User: The target is bovine mitochondrial alpha-ketoglutarate-dependent dioxygenase alkB homolog 7.

Target sequence: AVLSRLQDAAVVRPGFLSTAEEETLSRELEPELRRRRYEYDHWDAAIHGFRETEKSRWSEASRAILRRVQAAAFGPGQTLLSSVHVLDLEPQGYIKPHVDSIKFCGSTIAGLSLLSPSVMRLVHTQEPGEWLELLLEPGSLYILRGSARYDFSHEILRDEESFFGERRIPRGRRISVICRSLPEGMGPGEPGQLPPAC

Starting minibinder: GDVDDDGNVRVVAPRRVIPVAPVFISLRFGSPAYELLIVADPETREAIIDVVSSAKTEAEARAEAEELIQDAIERYERQQ

Backbone model:
């Protein structure tokens, strides 16, 4: 059946983070993010109204949280990229539909959502009538693998489109913390470029 | 159900309510032939399953809707 074929390919775990874990990550990230300006109006950019950083050095408390993500989302044969992508979307910010580059991101993407809820929409790249929407509440973990990672674009809806069914999901500022597996054929120590992410 | 301009029959399945753990997910899934909405409520510990399905005949639309509902129930039961 359709849902069985997508089982484990697109997963959301609401309440993955405790309130304390959300505060730990937010507190650690805010100084780094605050120093950056929000970016707008790049004509070829997938992300609008955002600021971002790549972070490889984490406090011990945050590393414990990231180990929980690794255990939940990545298999024993997968190696994670050493840098974690942190994305800060302002309330009017959004992410256009995209598929992460296979050159810079392996088979699994896992992201933590902080601060406010948002809706992620996945649309099949060859069959646009096939789609999935996920409600990403603060503290949730999302995981994309298999068909969801490769055959569907994913996006974060802008405020004007932010509904889950008939339920309005108002956008606020959202921070995501995104772990990705190492691309096939890249060694553990190779430097990577950062593709757009959710 | 209704018949559209292409001759397809649209069926709205009876709403199903199932028990779920309080951290269960909500999702919405669709295609040209159907839409499936599952909304989990951690306070009531229930999920509501709504399906609309379309096919060439009412029997086919109803059968597809029932298959989708059973797949959703099985998915949620396995995640308990």
């Amino acid at each position: 059946a359709v849902l069985s074929r997508l089982q484990d390919a697109a997963v959301v775990r609401p309440g993955f983070l405790s309130t304390a874990e959300e505060e730990t990550l937010s507190r650690e990230l805010e100084p780094e993010l605050r120093r950056r300006r929000y970016e707008y109006d790049h004509w070829d950019a997938a992300i609008h109204g955002f600021r971002e950083t790549e972070k490889s050095r984490w406090s011990e408390a945050s590393r414990a949280i990231l180990r929980r993500v690794q255990a939940a989302a990545f298999g024993p044969g997968q190696t994670l990229l050493s840098s974690v992508h942190v994305l800060d979307l302002e309330p009017q910010g959004y992410i256009k539909p995209h598929v992460d580059s296979i050159k810079f991101c392996g088979s699994t993407i896992a992201g933590l959502s902080l601060l406010s809820p948002s809706v992620m929409r996945l649309v099949h790249t060859q069959e646009p009538g096939e789609w999935l929407e996920l409600l990403l509440e603060p503290g949730s973990l999302y995981i994309l693998r298999g068909s969801a990672r490769y055959d569907f674009s994913h996006e974060i809806l802008r405020d004007e489109e932010s509904f889950f069914g008939e339920r309005r999901i108002p956008r606020g500022r959202r921070i995501s913390v995104i772990c990705r597996s190492l691309p096939e054929g890249m060694g553990p120590g190779e430097p990577g470029q950062l593709p757009p992410a959710c | 159900g209704d018949v559209d301009d292409d001759g397809n029959v649209r069926v709205v399945a009876p709403r199903r309510v199932i028990p779920v753990a309080p951290v269960f997910i909500s999702l919405r899934f669709g295609s040209p032939a159907y839409e499936l909405l599952i909304v989990a409520d951690p306070e009531t510990r229930e999920a509501i399953i709504d399906v609309v399905s379309s096919a060439k005949t009412e029997a086919e639309a109803r059968a597809e809707a029932e298959e989708l509902i059973q797949d959703a129930i099985e998915r949620y039961e396995r995640q308990q």

Advisor: All the structures and binding effects here are computed predictions, with no measurements behind them.

User: What do the binder swaps F29L and D71W do together?

Advisor: Predicted affinity is about the same, so the start remains the parent. On the binder's strand, L29 keeps target L6 and L132 but loses phenylalanine's contacts with V2 and W131. On its helix, D71 only grazes the target, whereas W71 lies against target V2, L3 and L6. The gain may offset the loss.

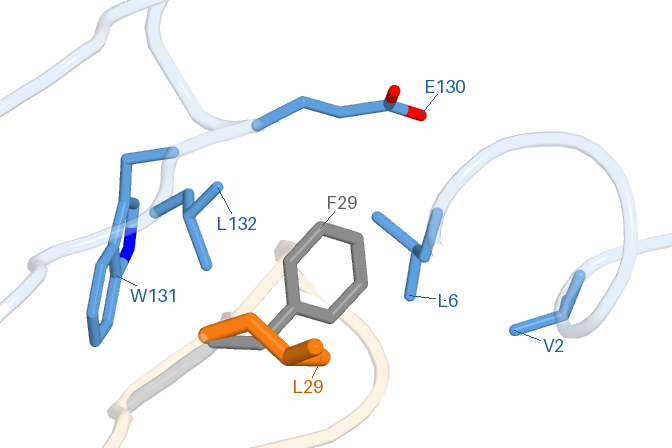
F29L, with the old side chain gray, the new one orange, and target V2, L6, E130, W131 and L132 blue. Only one of the repeated predictions is pictured each time, with dashes for its possible hydrogen bonds; the text follows the consensus of the predictions, so the two can differ.

User: What about F24A?

Advisor: This mutant is predicted to bind about as well as the parent, which stays. Either side chain at this loop position only brushes target P14, suggesting that the ring contributes little.

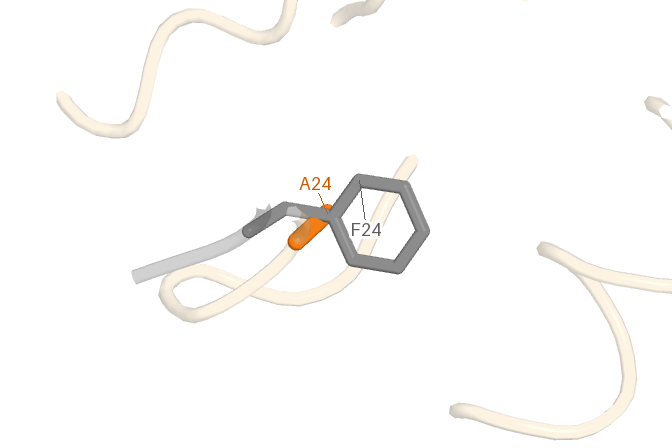
F24A, with no target residue close enough to draw.

User: And F29L with A72I?

Advisor: Predicted binding is essentially unchanged, and neither swap is kept. L29 again loses target V2 and W131. In the helix, I72 rests against target L3, which alanine hardly reaches, but binder L36 loses its own contact with that leucine.

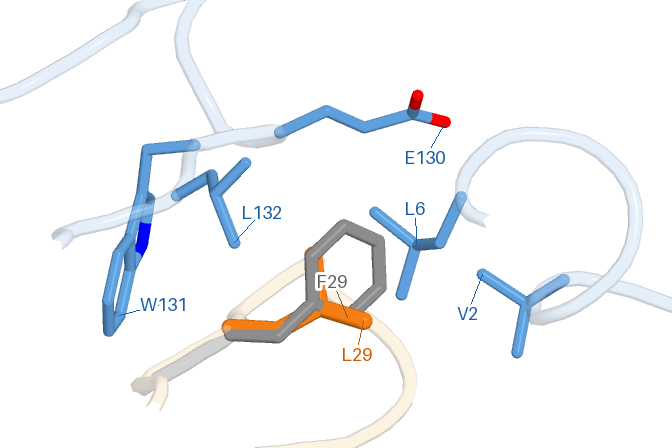
F29L beside target V2, L6, W131 and L132.

User: How does D71R fare?

Advisor: It is predicted to bind worse. Binder D71 sits near target A1 and L3, while the mutant cannot be placed reliably. An acid may suit the start of the target's helix better than a positive charge, although the mutant carrying W71 suggests it isn't essential.

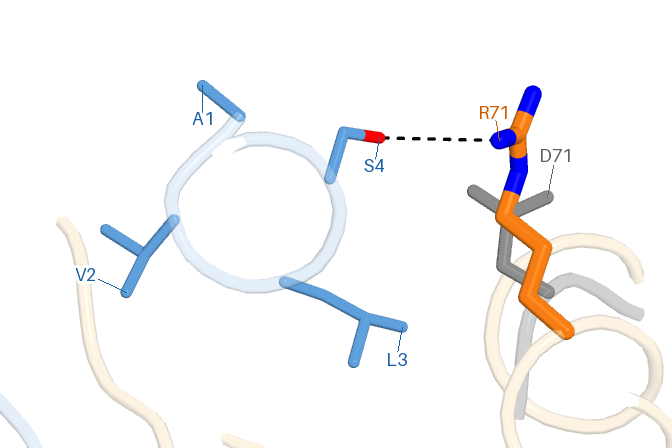
D71R near target A1, V2, L3 and S4.

User: What happens with R28T and I38F?

Advisor: Predicted affinity is far lower, with no dependable binding arrangement. The parent's R28 lies against target W131, F164 and G165, and forms a salt bridge and a backbone hydrogen bond with E133. Threonine lacks that reach and charge. Binder I38, on the next strand, only skims target F164, but extra bulk there could also hurt.

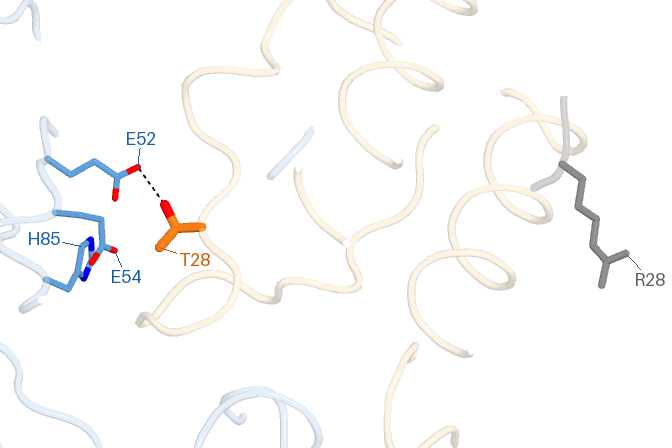
R28T, with the old binder overlaid on the new pose and target E52, E54 and H85 drawn.

User: And R28D alone?

Advisor: This mutant is predicted to bind worse, and its placement is uncertain. Aspartate would put a negative charge beside target E133 and offer little surface to W131 and F164, which plausibly explains the drop.

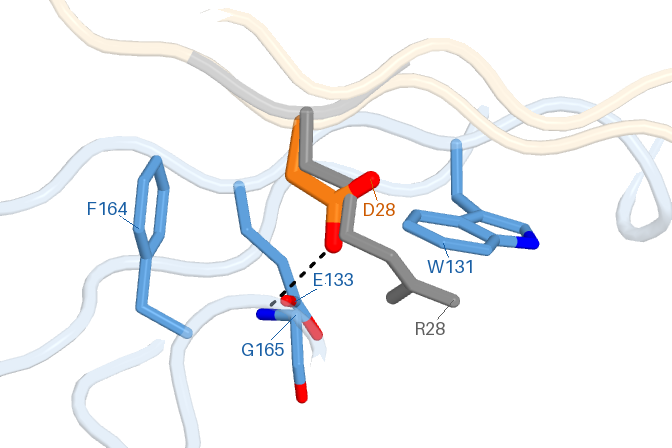
R28D with target W131, E133, F164 and G165.

User: What does P32Q do?

Advisor: It lowers predicted affinity sharply. The binder's loop proline rests on target G129, while the mutant has no well-defined pose. Proline may both fit against the glycine and stiffen the loop beside the binding strand.

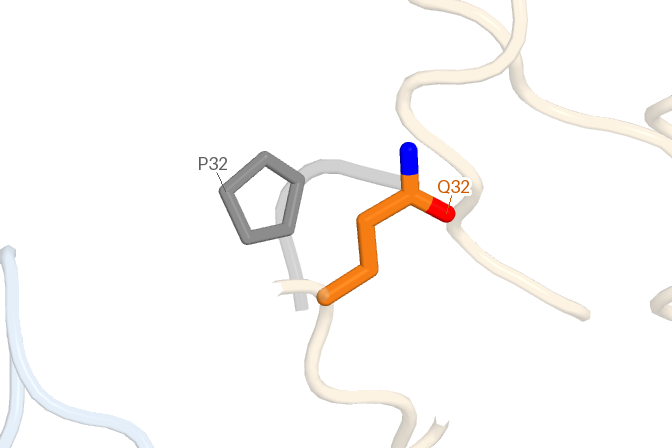
P32Q, with the old binder overlaid on the new pose and no target residue in drawing range.

User: How about F29L with R75F?

Advisor: This pair is predicted to bind far better and becomes the parent. L29 keeps target V2 and L132 while losing L6 and W131. In the helix, R75 only skims target L3, L6, Q7 and A10, whereas F75 settles against Q7. A ring may suit this largely nonpolar patch better than a flexible, charged chain. The earlier F29L pairs bring no gain, which hints at R75F, but neither swap is tested alone.

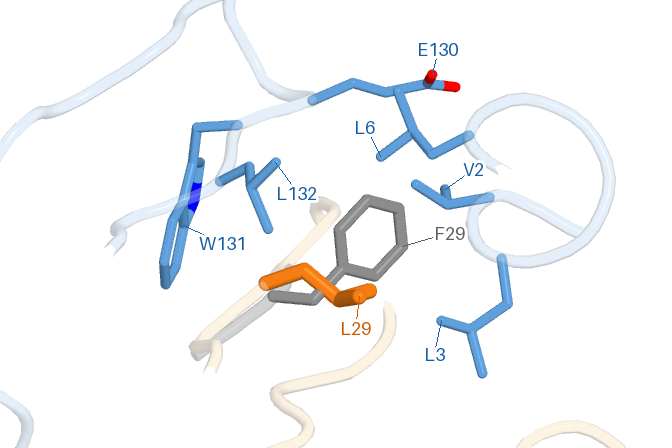
F29L among target V2, L3, L6, W131 and L132.

User: What does V23N do to this parent?

Advisor: Predicted affinity is probably lower, so V23 stays. This loop valine has no steady target contact. N23 reaches target P14, while elsewhere binder D71 gains a hydrogen bond to target V2 and binder Y34 loses contact with it. These shifts don't clearly explain the result.

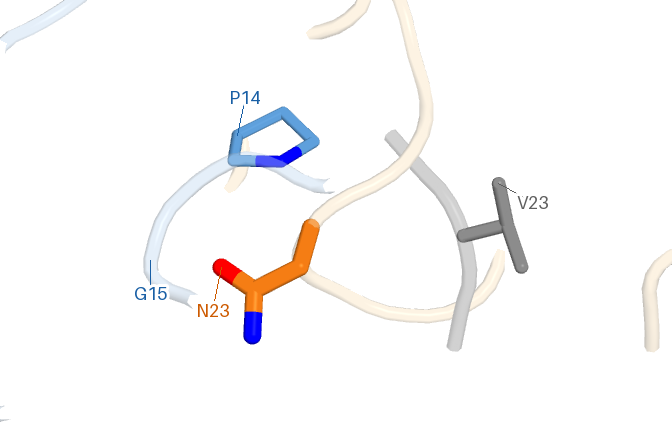
V23N near target P14 and G15, with the old binder overlaid on the new pose.

User: And L29D with V39Y?

Advisor: The mutant is predicted to bind far worse and has no trustworthy pose. Binder L29 sits against target V2 and L132, where burying a charge is likely costly. Binder V39, on the next strand, lightly touches target F164, and tyrosine might crowd it. Either swap could contribute.

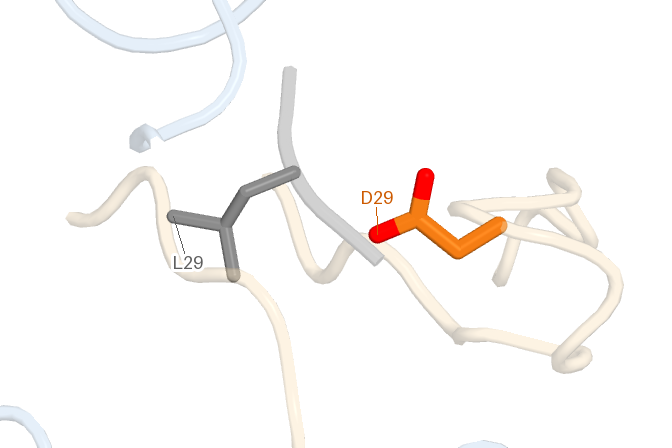
L29D, with the old binder overlaid on the new pose and no target residue near enough to show.

User: What about S31M and P42I?

Advisor: Predicted affinity falls steeply, and the new contacts are uncertain. The binder's strand residue S31 grazes target G129, E130 and W131, perhaps leaving too little room for methionine. P42 has no steady target contact but may shape its binder loop. The effects can't be separated.

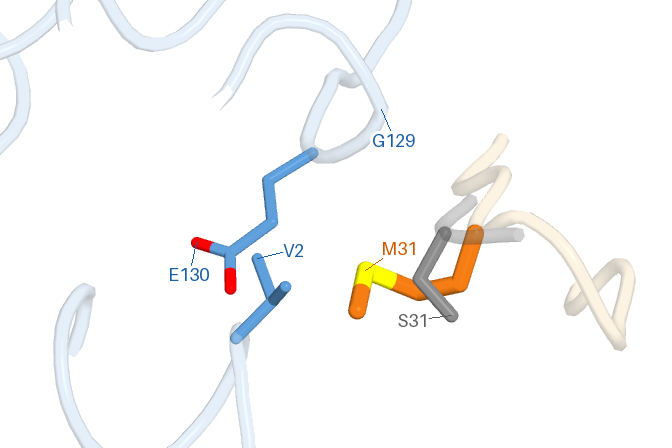
S31M beside target V2, G129 and E130.

User: How does F24A fare in the current parent?

Advisor: Predicted affinity hardly moves, and the parent stays. A24 sits more snugly against target P14 than F24 does, and binder D71 gains hydrogen bonds to the backbone of target V2 and L3. Extra contacts need not mean a better design.

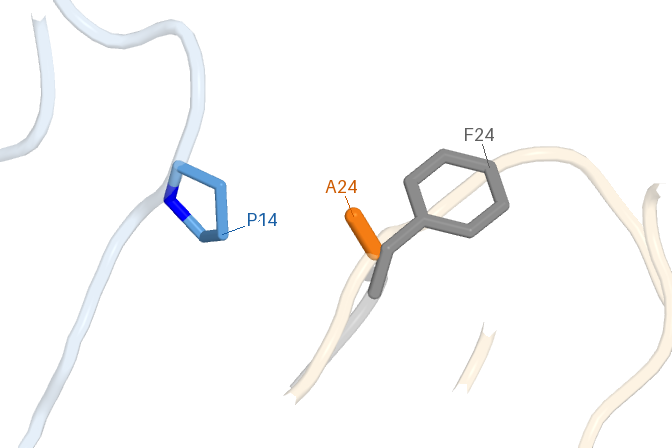
F24A beside target P14, with the old binder overlaid on the new pose.

User: What do L27R and R28Q do?

Advisor: Together they make predicted binding far worse, leaving no reliable pose. L27R puts a charge where leucine meets the nonpolar target residues L3 and L132, and R28Q removes the charge that pairs with target E133. Both are plausible causes.

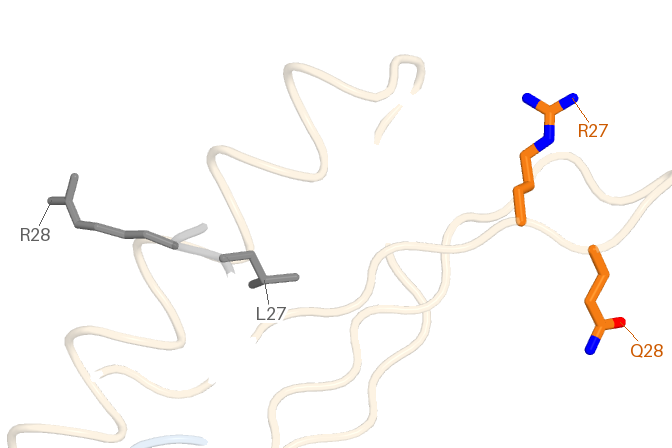
R28Q and L27R, with the old binder overlaid on the new pose and no target residue within drawing distance.

User: And R28K?

Advisor: It is predicted to bind about equally well, so R28 stays. Lysine retains the contacts with target W131 and F164 and the backbone hydrogen bond to E133, but loses the salt bridge. Alongside the threonine, aspartate and glutamine mutants, this suggests that a long, positive side chain matters more than that particular bridge.

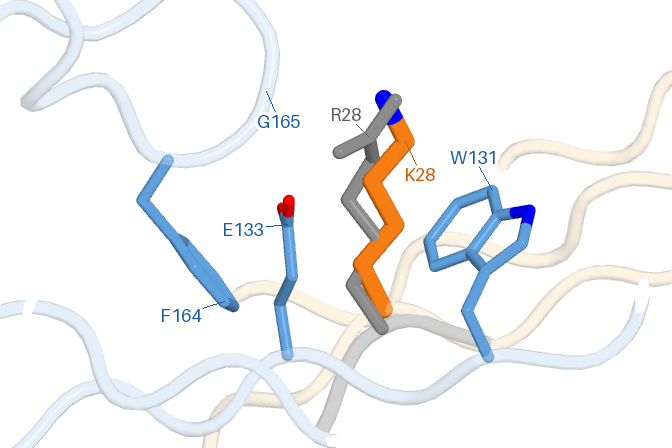
R28K with target W131, E133, F164 and G165.

User: What comes of E35L?

Advisor: Predicted binding is probably worse, and the swap is dropped. Both side chains at this strand position lie against target W131. Elsewhere, binder Y34 loses target V2 and binder D71 gains target L3, so the contacts give no clear reason.

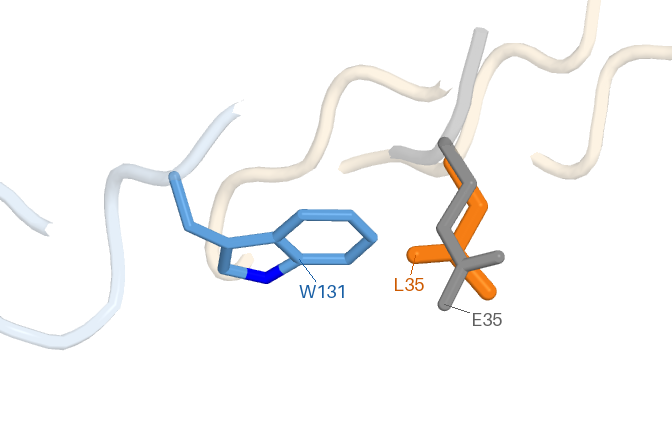
E35L beside target W131.

User: How about R78E?

Advisor: Predicted affinity is higher, and this mutant becomes the parent. In the binder's helix, R78 hydrogen bonds to target Q7, which E78 only brushes, while binder D71 gains a hydrogen bond to the backbone of target V2. That bond also appears in mutants that don't improve, so the contacts leave the gain unexplained.

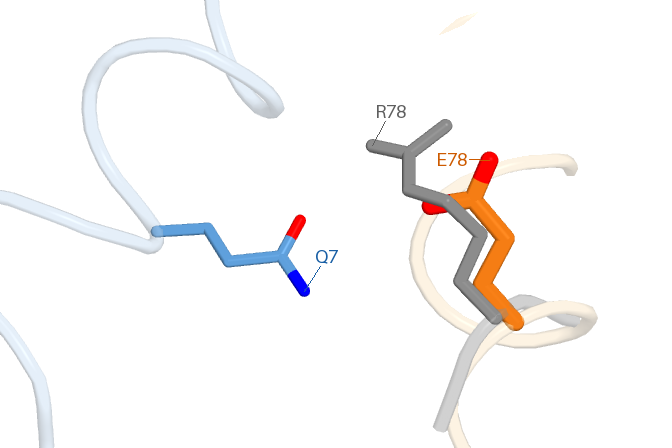
R78E near target Q7, with the old binder overlaid on the new pose.

User: And F24A with I25P?

Advisor: The pair is predicted to bind better, and both swaps are kept. Binder position 24 still only grazes target P14. The parent's I25 meets target P14, whereas P25 covers both V12 and P14, although binder L27 loses target L3 and L132. Since F24A alone changes little in earlier parents, proline is the likelier cause, perhaps by steadying the loop against this nonpolar patch.

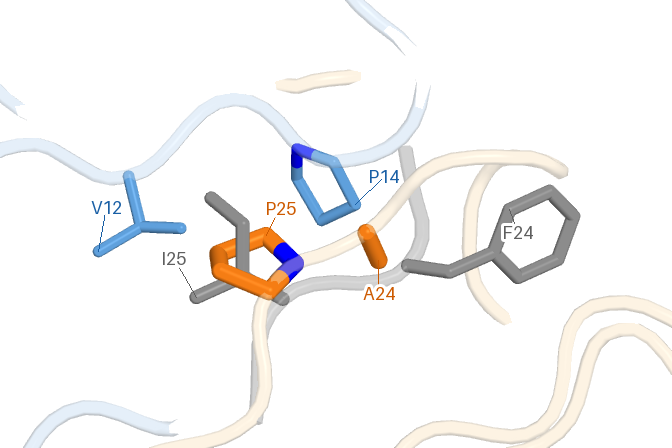
I25P and F24A beside target V12 and P14.

User: Which design is best overall?

Advisor: The one carrying F24A, I25P, F29L, R75F and R78E. It is predicted to bind far better than the start, with a confidently modelled interface.

Its sequence: GDVDDDGNVRVVAPRRVIPVAPVAPSLRLGSPAYELLIVADPETREAIIDVVSSAKTEAEARAEAEELIQDAIEFYEEQQ

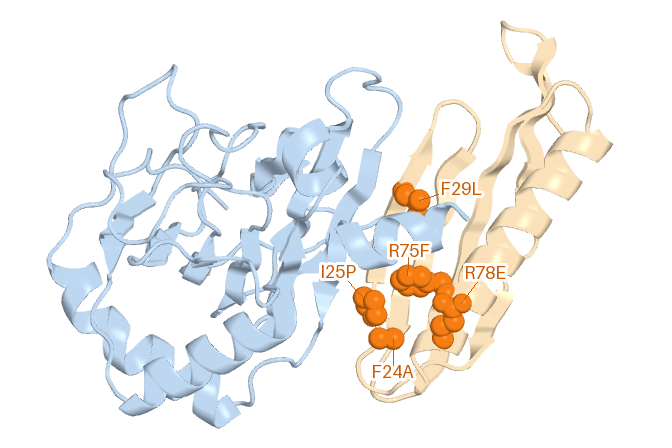
The final complex, with the target pale blue, the binder pale orange and side chains that differ from the start as orange spheres.

User: What does this target want from a binder?

Advisor: The predictions favor a strand that pairs with the target's own, through backbone hydrogen bonds from binder R28 and G30 to target E133 and W131. Binder position 28 suits arginine or lysine lying against target W131 and F164, and position 29 a hydrophobic side chain facing target L3, L6 and L132. On either side, they favor proline at binder 25, against target V12 and P14, and at binder 32, against target G129. Binder E35 is probably worth keeping beside target W131.

In the binder's helix, the favored combination is F75 against target L3 and Q7, glutamate at binder 78, and D71 hydrogen bonding to the backbone of target A1, V2 and L3.

The predictions argue against an acid at binder 28, arginine at 71, glutamine at 32 and probably asparagine at 23. Charges at 27 or 29, neutral polar residues at 28, extra bulk at 31, 38 or 39, and losing P42 also look risky, though that evidence comes only from paired swaps.